User: The target is the LeuA allosteric (dimerisation) domain-containing protein of 2-isopropylmalate synthase from Pseudomonas.

Target sequence: MHVDGETQHWRGKGKGALEALVAGLPVAVEIMDYNEHAIGSGTTAKAAAYIELRVNGDRAVHGVGIDETITTASFRALFSALNRSLSQAQAKAA

Starting minibinder: WYREVIFEINRGGKIVPFIMRFSRDEKERRYILEITFEGETKTFRPKSLAEVFEIFLEEFEKAQ

This is the structural model for those sequences.
């Protein structure tokens, strides 16, 4: 018998943080590709993250995020892709 | 169901937990999102995952 409730711990940056968050969501998310790089240089450099994912086996979608920190940029990219995928599912249910 | 995700944030050289507790009220068809940071817990009841994401990102950016 499994006990209800799951706790996941995450440390660090990059793909691991994204996998921890999506594992907690009530939808099946498959991260197919993840890329990151710096934009600019020096103390004003920003991070960019690019993600390709599928929700519940639907057509893959892409998301892009930009922020001062790679962790936030990654979450922005993830949510962008998820919102696009979920929005498409909602339009079809209409 | 119930999910808990703990993120560790480096704030001023100190590692501080940022805790997301996420569940769904099946009767009201609403999510329950609790965010705990620096001993303060905020509770939200978003209607969609899109709203969950918006709230999470806003709170996470404030914590950094």
């Amino acid at each position: 018998m499994h006990v209800d409730g799951e706790t996941q711990h995450w440390r660090g940056k990059g793909k691991g943080a994204l996998e921890a968050l999506v594992a907690g969501l009530p939808v099946a998310v498959e991260i197919m590709d993840y890329n990151e790089h710096a934009i600019g240089s020096g103390t004003t450099a920003k991070a960019a993250a690019y993600i390709e994912l599928r929700v519940n086996g639907d057509r893959a979608v892409h998301g892009v995020g930009i922020d001062e920190t790679i962790t936030t940029a990654s979450f922005r990219a993830l949510f962008s892709a998820l919102n696009r995928s979920l929005s498409q599912a909602q339009a079809k249910a209409a | 169901w119930y999910r808990e995700v703990i993120f560790e944030i480096n704030r001023g050289g100190k590692i501080v937990p940022f805790i997301m507790r996420f569940s769904r009220d099946e009767k009201e068809r609403r999510y329950i999102l609790e965010i705990t940071f620096e001993g303060e817990t905020k509770t939200f009841r978003p209607k969609s995952l899109a709203e969950v994401f918006e709230i999470f990102l806003e709170e996470f950016e404030k914590a950094q």

All structures and binding effects discussed here are computed predictions, not experimental measurements.

What does Y2W do to the binder?

Reply: Predicted binding is essentially unchanged. Y2, in the binder's opening loop, rests against target G5, whereas tryptophan only grazes target D4, G5 and E6. The binder's first strand also loses backbone hydrogen bonds to target E6, Q8 and W10, so the contacts do not explain the neutral result. The starting design remains the incumbent, the best so far and the basis for the next variant.

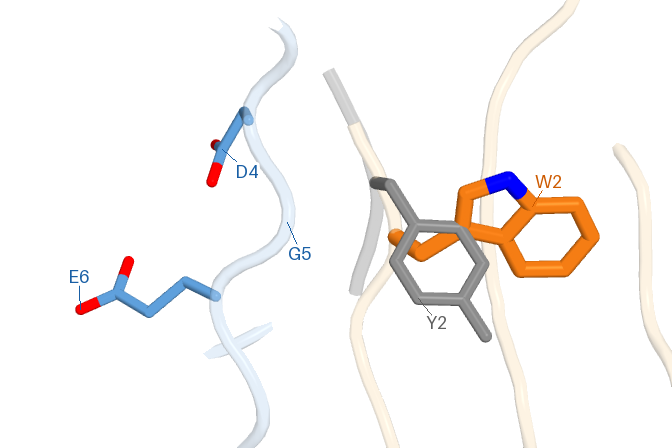
Y2W beside target D4, G5 and E6, with the old side chain in gray, the new one in orange and target residues in blue. The close-ups each come from a single predicted structure, whose polar contacts are dashed; the text goes by what most predictions agree on, which may be fewer bonds.

User: What about F56M?

Reply: Predicted affinity decreases. From the binder's helix, F56 reaches a hydrophobic patch formed by target L21, F75 and F79. Methionine keeps only F79, and the first strand loses some backbone pairing. A slender, flexible side chain probably covers this patch less well than a phenyl ring. F56 stays.

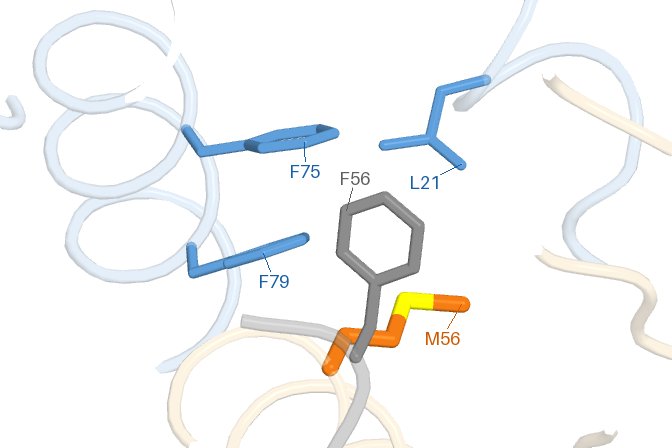
F56M with target L21, F75 and F79.

User: How does E61K fare?

Reply: It is favored by the calculation. On the binder's helix, E61 forms a salt bridge with target R76 but lies near the negatively charged target D67. Lysine reverses this, pairing with D67 while sitting near the positive R76, and either side chain touches target T72. The D67 pairing may be better placed, though the contacts alone do not show why. E61K becomes the incumbent.

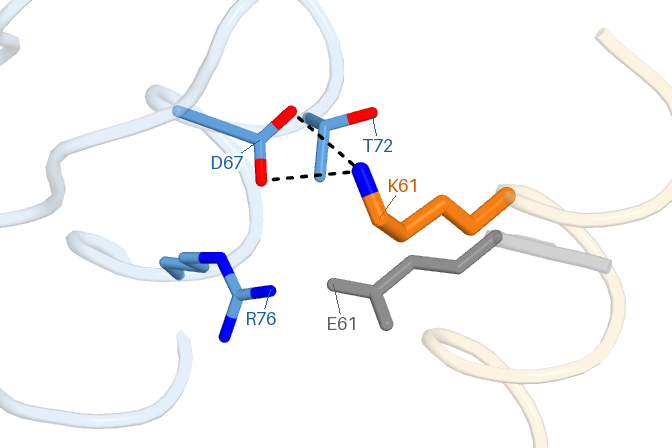
E61K with target D67, T72 and R76.

User: What happens when E4D/E8N is added?

Reply: Predicted binding is weaker. Both substitutions shorten side chains on the binder's first strand. D4 keeps the backbone hydrogen bond to target Q8 but no longer reaches target T7. N8 gives up the packing and salt bridge with target R11 and merely brushes target W10. Either change could be responsible, and neither is kept.

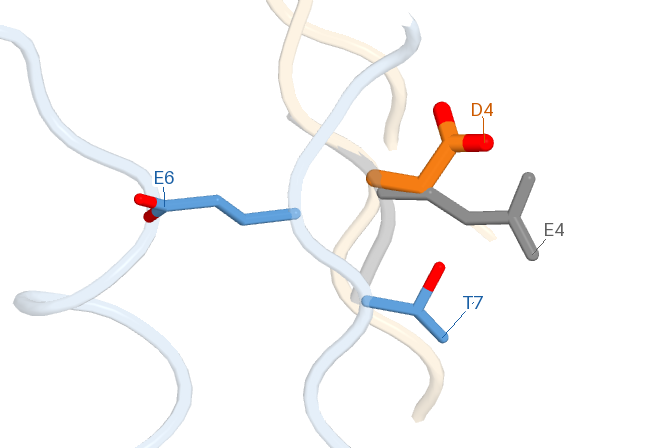
E4D with target E6 and T7.

User: And L57S?

Reply: That brings a large predicted loss. L57, on the binder's helix, lies against target R76 and F79. The serine variant cannot be placed reliably on the target, so there are no new contacts to interpret. A small polar side chain presumably cannot replace the nonpolar surface that leucine supplies. The incumbent stands.

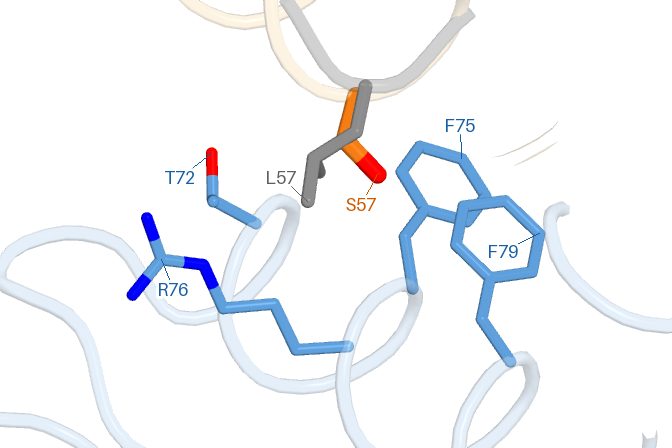
The L57S site with target T72, F75, R76 and F79.

User: What is the result for V5N/L49F?

Reply: Predicted affinity decreases sharply. Binder V5, on the first strand, touches target A20, while asparagine hydrogen-bonds to that residue's backbone and meets target Q8. On the helix, F49 keeps leucine's contacts with target P26 and L86 and adds V27. The contacts do not account for the loss. Burying a polar amide or accommodating a larger ring may be costly, but this variant cannot separate the two, and both are dropped.

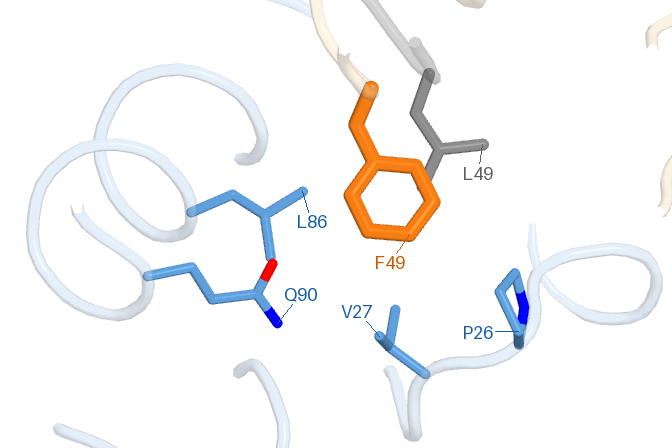
L49F with target P26, V27, L86 and Q90.

User: How about A50Y/F53I?

Reply: This variant is expected to be a much weaker binder. In the binder's helix, F53 spans target L25, F79, L82 and N83, whereas isoleucine reaches only F79. Binder A50 scarcely meets target N83, and its tyrosine replacement leans on target F79, which loses its contact with binder F56. Reduced coverage of the hydrophobic face is a plausible cause, as is crowding by tyrosine. Neither substitution is retained.

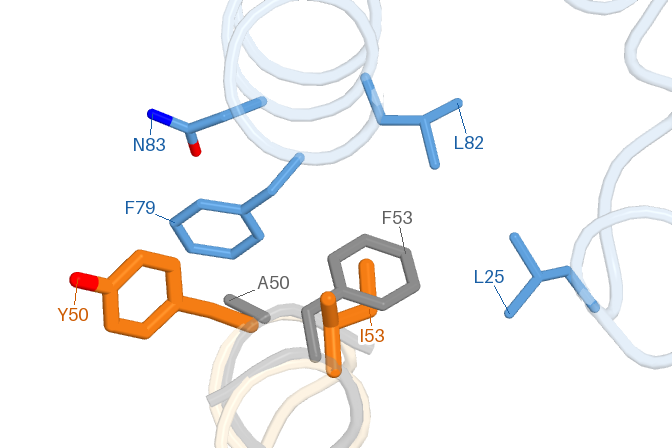
A50Y/F53I with target L25, F79, L82 and N83.

User: What does F22L/F60W give?

Reply: A predicted gain. On the binder's helix, W60 preserves phenylalanine's contacts with target T71 and F75 and adds a hydrogen bond to target T72, which its indole NH could donate. On the second strand, F22 lies against target L25 and P26, while leucine only skims these and G24. Binder Q64 also loses its hydrogen bond to target T69. The new bond is an appealing explanation, but neither substitution is tested alone. Both join E61K in the incumbent.

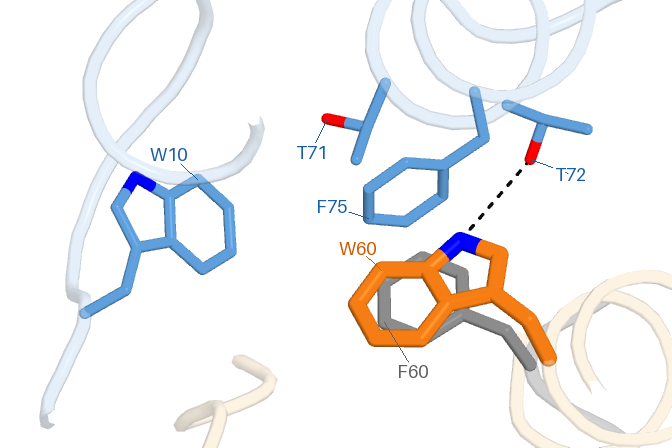
F60W with target W10, T71, T72 and F75.

User: From there, what does F53L/W60F do?

Reply: It is strongly disfavored by the calculation. Binder L53 holds on to target L25 and F79 but lets go of L82 and N83, and returning to F60 removes the hydrogen bond to target T72. Binder F7 and F56 also lose target F75 and F79 respectively, although other contacts appear. Together with A50Y/F53I, this suggests that the ring at position 53 matters, but each variant includes a second change. The incumbent is kept.

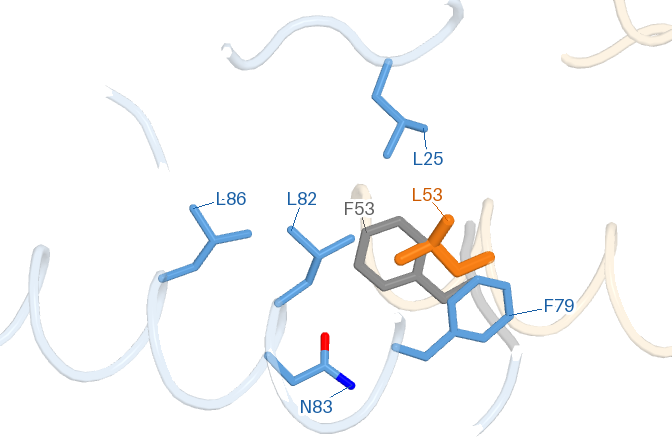
F53L with target L25, F79, L82, N83 and L86.

User: What about I6L?

Reply: Predicted affinity stays about level. Binder I6 touches target T7 and H9 and pairs through its backbone with target Q8 and W10. Leucine retains only the H9 contact, while binder R3 gains a hydrogen bond to the backbone of target A23. It is unclear why the lost strand pairing costs so little. I6 remains.

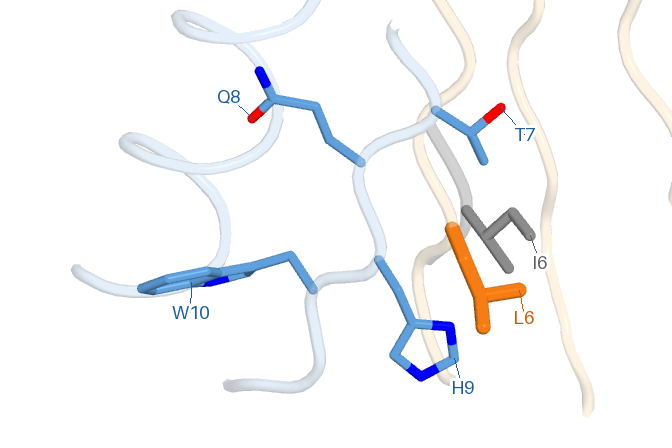
I6L with target T7, Q8, H9 and W10.

User: And E8M?

Reply: The calculation shows no clear preference. Like glutamate, methionine lies along target R11 and keeps the backbone hydrogen bond to target W10, but it cannot form the salt bridge. That charge pair therefore seems dispensable. Reach may matter more, which would fit the earlier loss with E4D/E8N without proving its cause. The incumbent keeps E8.

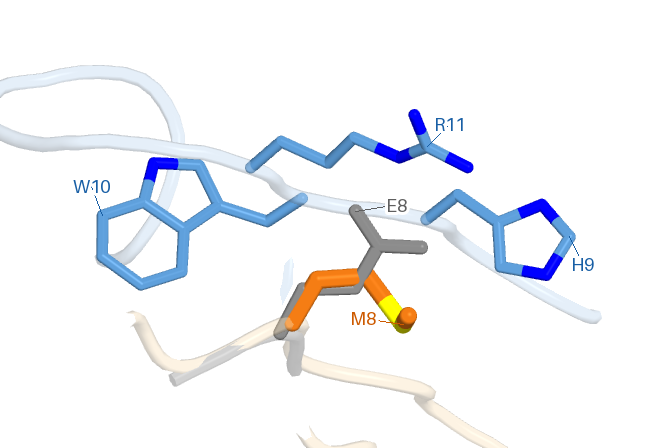
E8M with target H9, W10 and R11.

User: How does R3Y compare?

Reply: Predicted binding is weaker. In the incumbent's first strand, R3 contacts target H2 and G24, hydrogen-bonds to the H2 backbone and forms a salt bridge with target D4. Tyrosine instead meets target E6, A23 and G24 and bonds to the backbone of target A20. Binder M20 and F53 also lose target L21 and N83 respectively. A flexible, positive side chain may suit the acidic residues nearby better, and R3 stays.

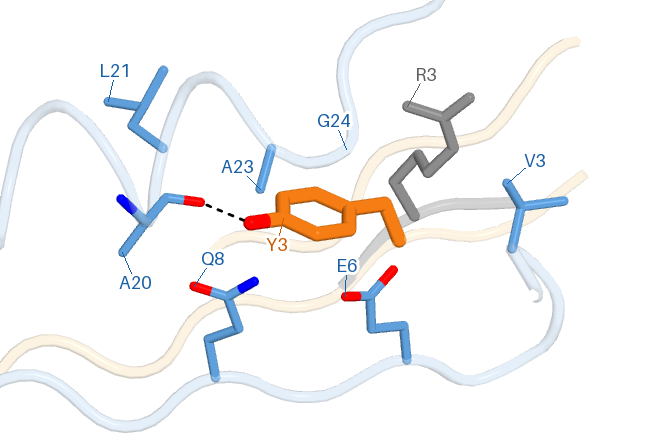
R3Y with target V3, E6, Q8, A20, L21, A23 and G24.

User: What happens with F56H?

Reply: There is a predicted loss. Histidine keeps target L21 and F79 but misses F75. Elsewhere, binder F53 gains target L86, while binder F7 and M20 lose target A17 and L21 respectively. The smaller, more polar ring probably fits this hydrophobic patch less well, and like methionine it covers only part of it. F56 is retained.

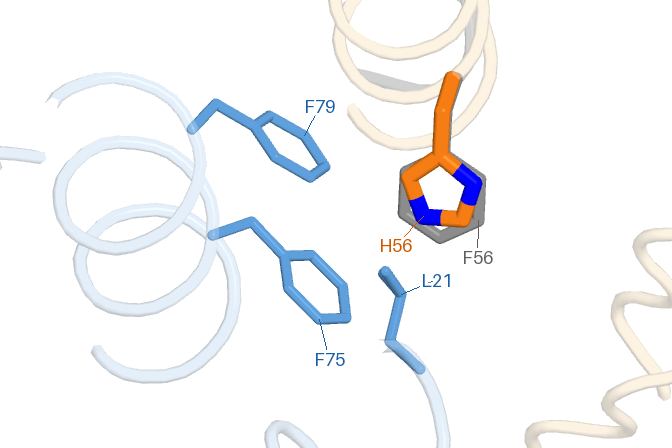
F56H with target L21, F75 and F79.

User: What about L22Y?

Reply: Predicted affinity decreases greatly. Where leucine on the second strand only skims target G24, L25 and P26, tyrosine presses against G24 and L25. Binder R3 gains a salt bridge with target E6, but binder F7 and M20 again lose target A17 and L21. Phenylalanine is accommodated here in the starting design, so the trouble may be the hydroxyl, or a ring in combination with the other substitutions. L22 stays.

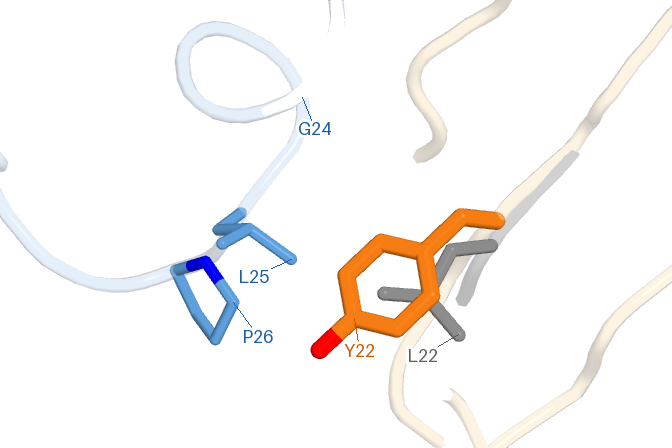
L22Y with target G24, L25 and P26.

User: How does I6V fare?

Reply: Predicted binding is much the same. Valine preserves the backbone pairing with target Q8 and W10 and the contact with H9, but loses T7. Binder R3 again bonds to the backbone of target A23. Taken with I6L, this suggests that the position tolerates different aliphatic shapes. The incumbent is unchanged.

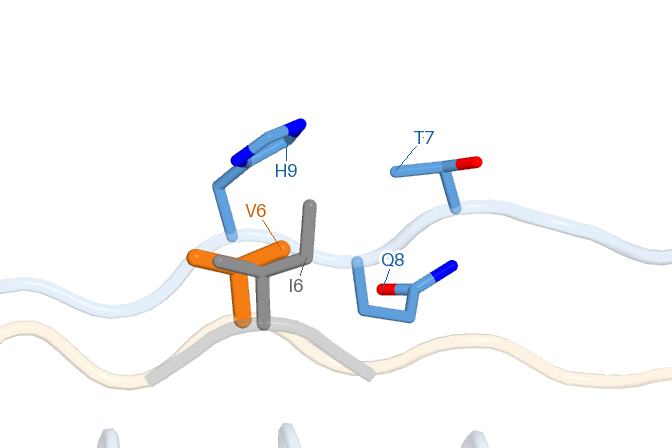
I6V with target T7, Q8 and H9.

User: What does W1S do?

Reply: Predicted affinity increases. At the binder's N-terminus, tryptophan touches target D4 and P26, and serine keeps only D4. Binder R3 now reaches target L25, while binder F7 loses target A17. Removing the bulky ring may let R3 settle closer to the target, although the contacts give no firm explanation. W1S is carried into the incumbent.

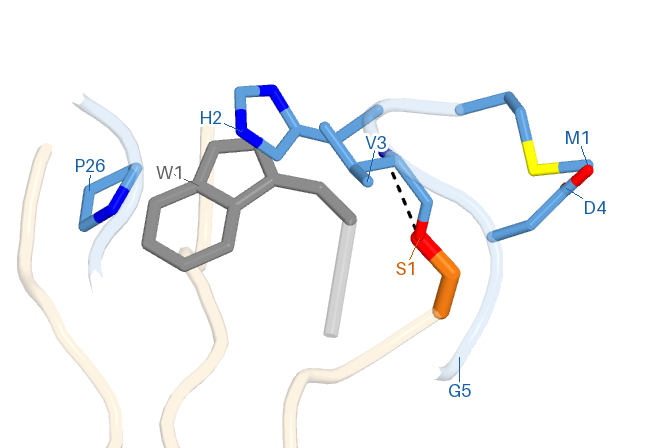
W1S with target M1, H2, V3, D4, G5 and P26.

User: And F56A?

Reply: Predicted binding is far weaker. Alanine removes the ring that bridges target L21, F75 and F79, and no dependable bound arrangement emerges. The loss exceeds those with methionine and histidine, consistent with a site that needs substantial hydrophobic bulk. F56 stays.

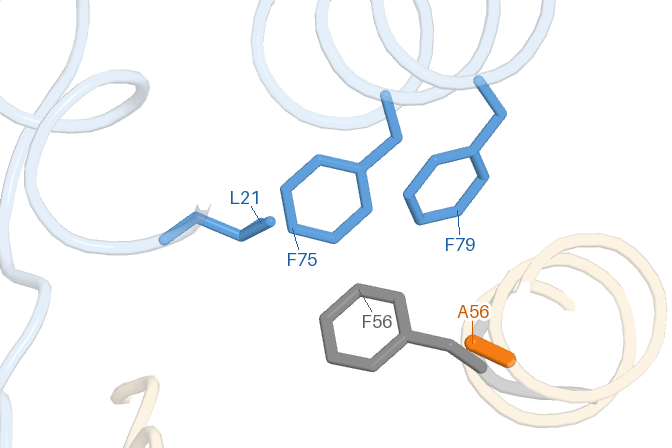
The F56A site with target L21, F75 and F79.

User: What is the outcome of W60M?

Reply: It is disfavored by the calculation. Tryptophan lies against target T71 and F75 and hydrogen-bonds to T72, whereas methionine makes only glancing contact with F75. Binder Q64 gains hydrogen bonds to target T69 and T72, but binder F7 loses target W10. The broad indole seems to supply packing that those polar contacts cannot replace, and W60 is kept.

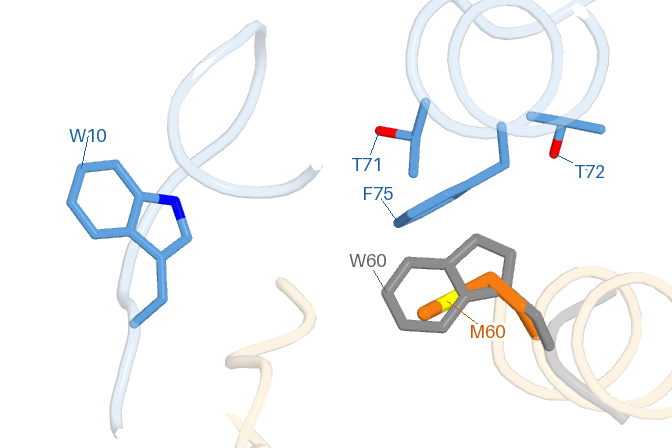
W60M with target W10, T71, T72 and F75.

User: Which design is best overall, and what does this target want from a binder?

Reply: The best carries W1S/F22L/F60W/E61K. It has a confidently modelled interface and is expected to be a much stronger binder than the starting design.

Final sequence: SYREVIFEINRGGKIVPFIMRLSRDEKERRYILEITFEGETKTFRPKSLAEVFEIFLEEWKKAQ

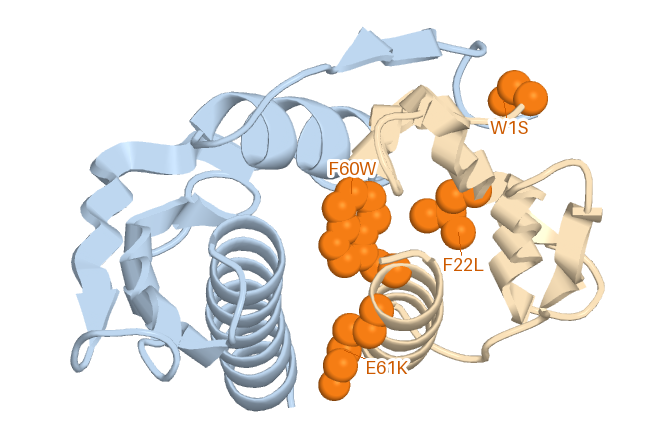
The final complex, with the target in pale blue, the binder in pale orange and the W1S/F22L/F60W/E61K side chains as orange spheres.

The predictions favor a binder helix that covers the target's hydrophobic face with large nonpolar side chains. The clearest case is phenylalanine at 56, against target L21, F75 and F79. Single substitutions also support leucine at 57, against target R76 and F79, and tryptophan at 60, against target T71, T72 and F75. Phenylalanine at 53 appears important too, though the evidence comes from paired changes. At 61, lysine near target D67 is preferred to glutamate.

Alongside the helix, the favored design pairs its first strand with the backbone of target E6, Q8 and W10. Binder position 6 accepts isoleucine, leucine or valine, and position 8 accepts glutamate or methionine. The calculation prefers arginine to tyrosine at 3, and serine to tryptophan at 1.

The predictions argue against smaller or more polar side chains at binder positions 56 and 57, methionine at 60 and tyrosine in place of leucine at 22, as well as the combinations E4D/E8N and V5N/L49F. Bulk appears most useful on the central hydrophobic face, while extra contacts at its edge do not reliably strengthen predicted binding.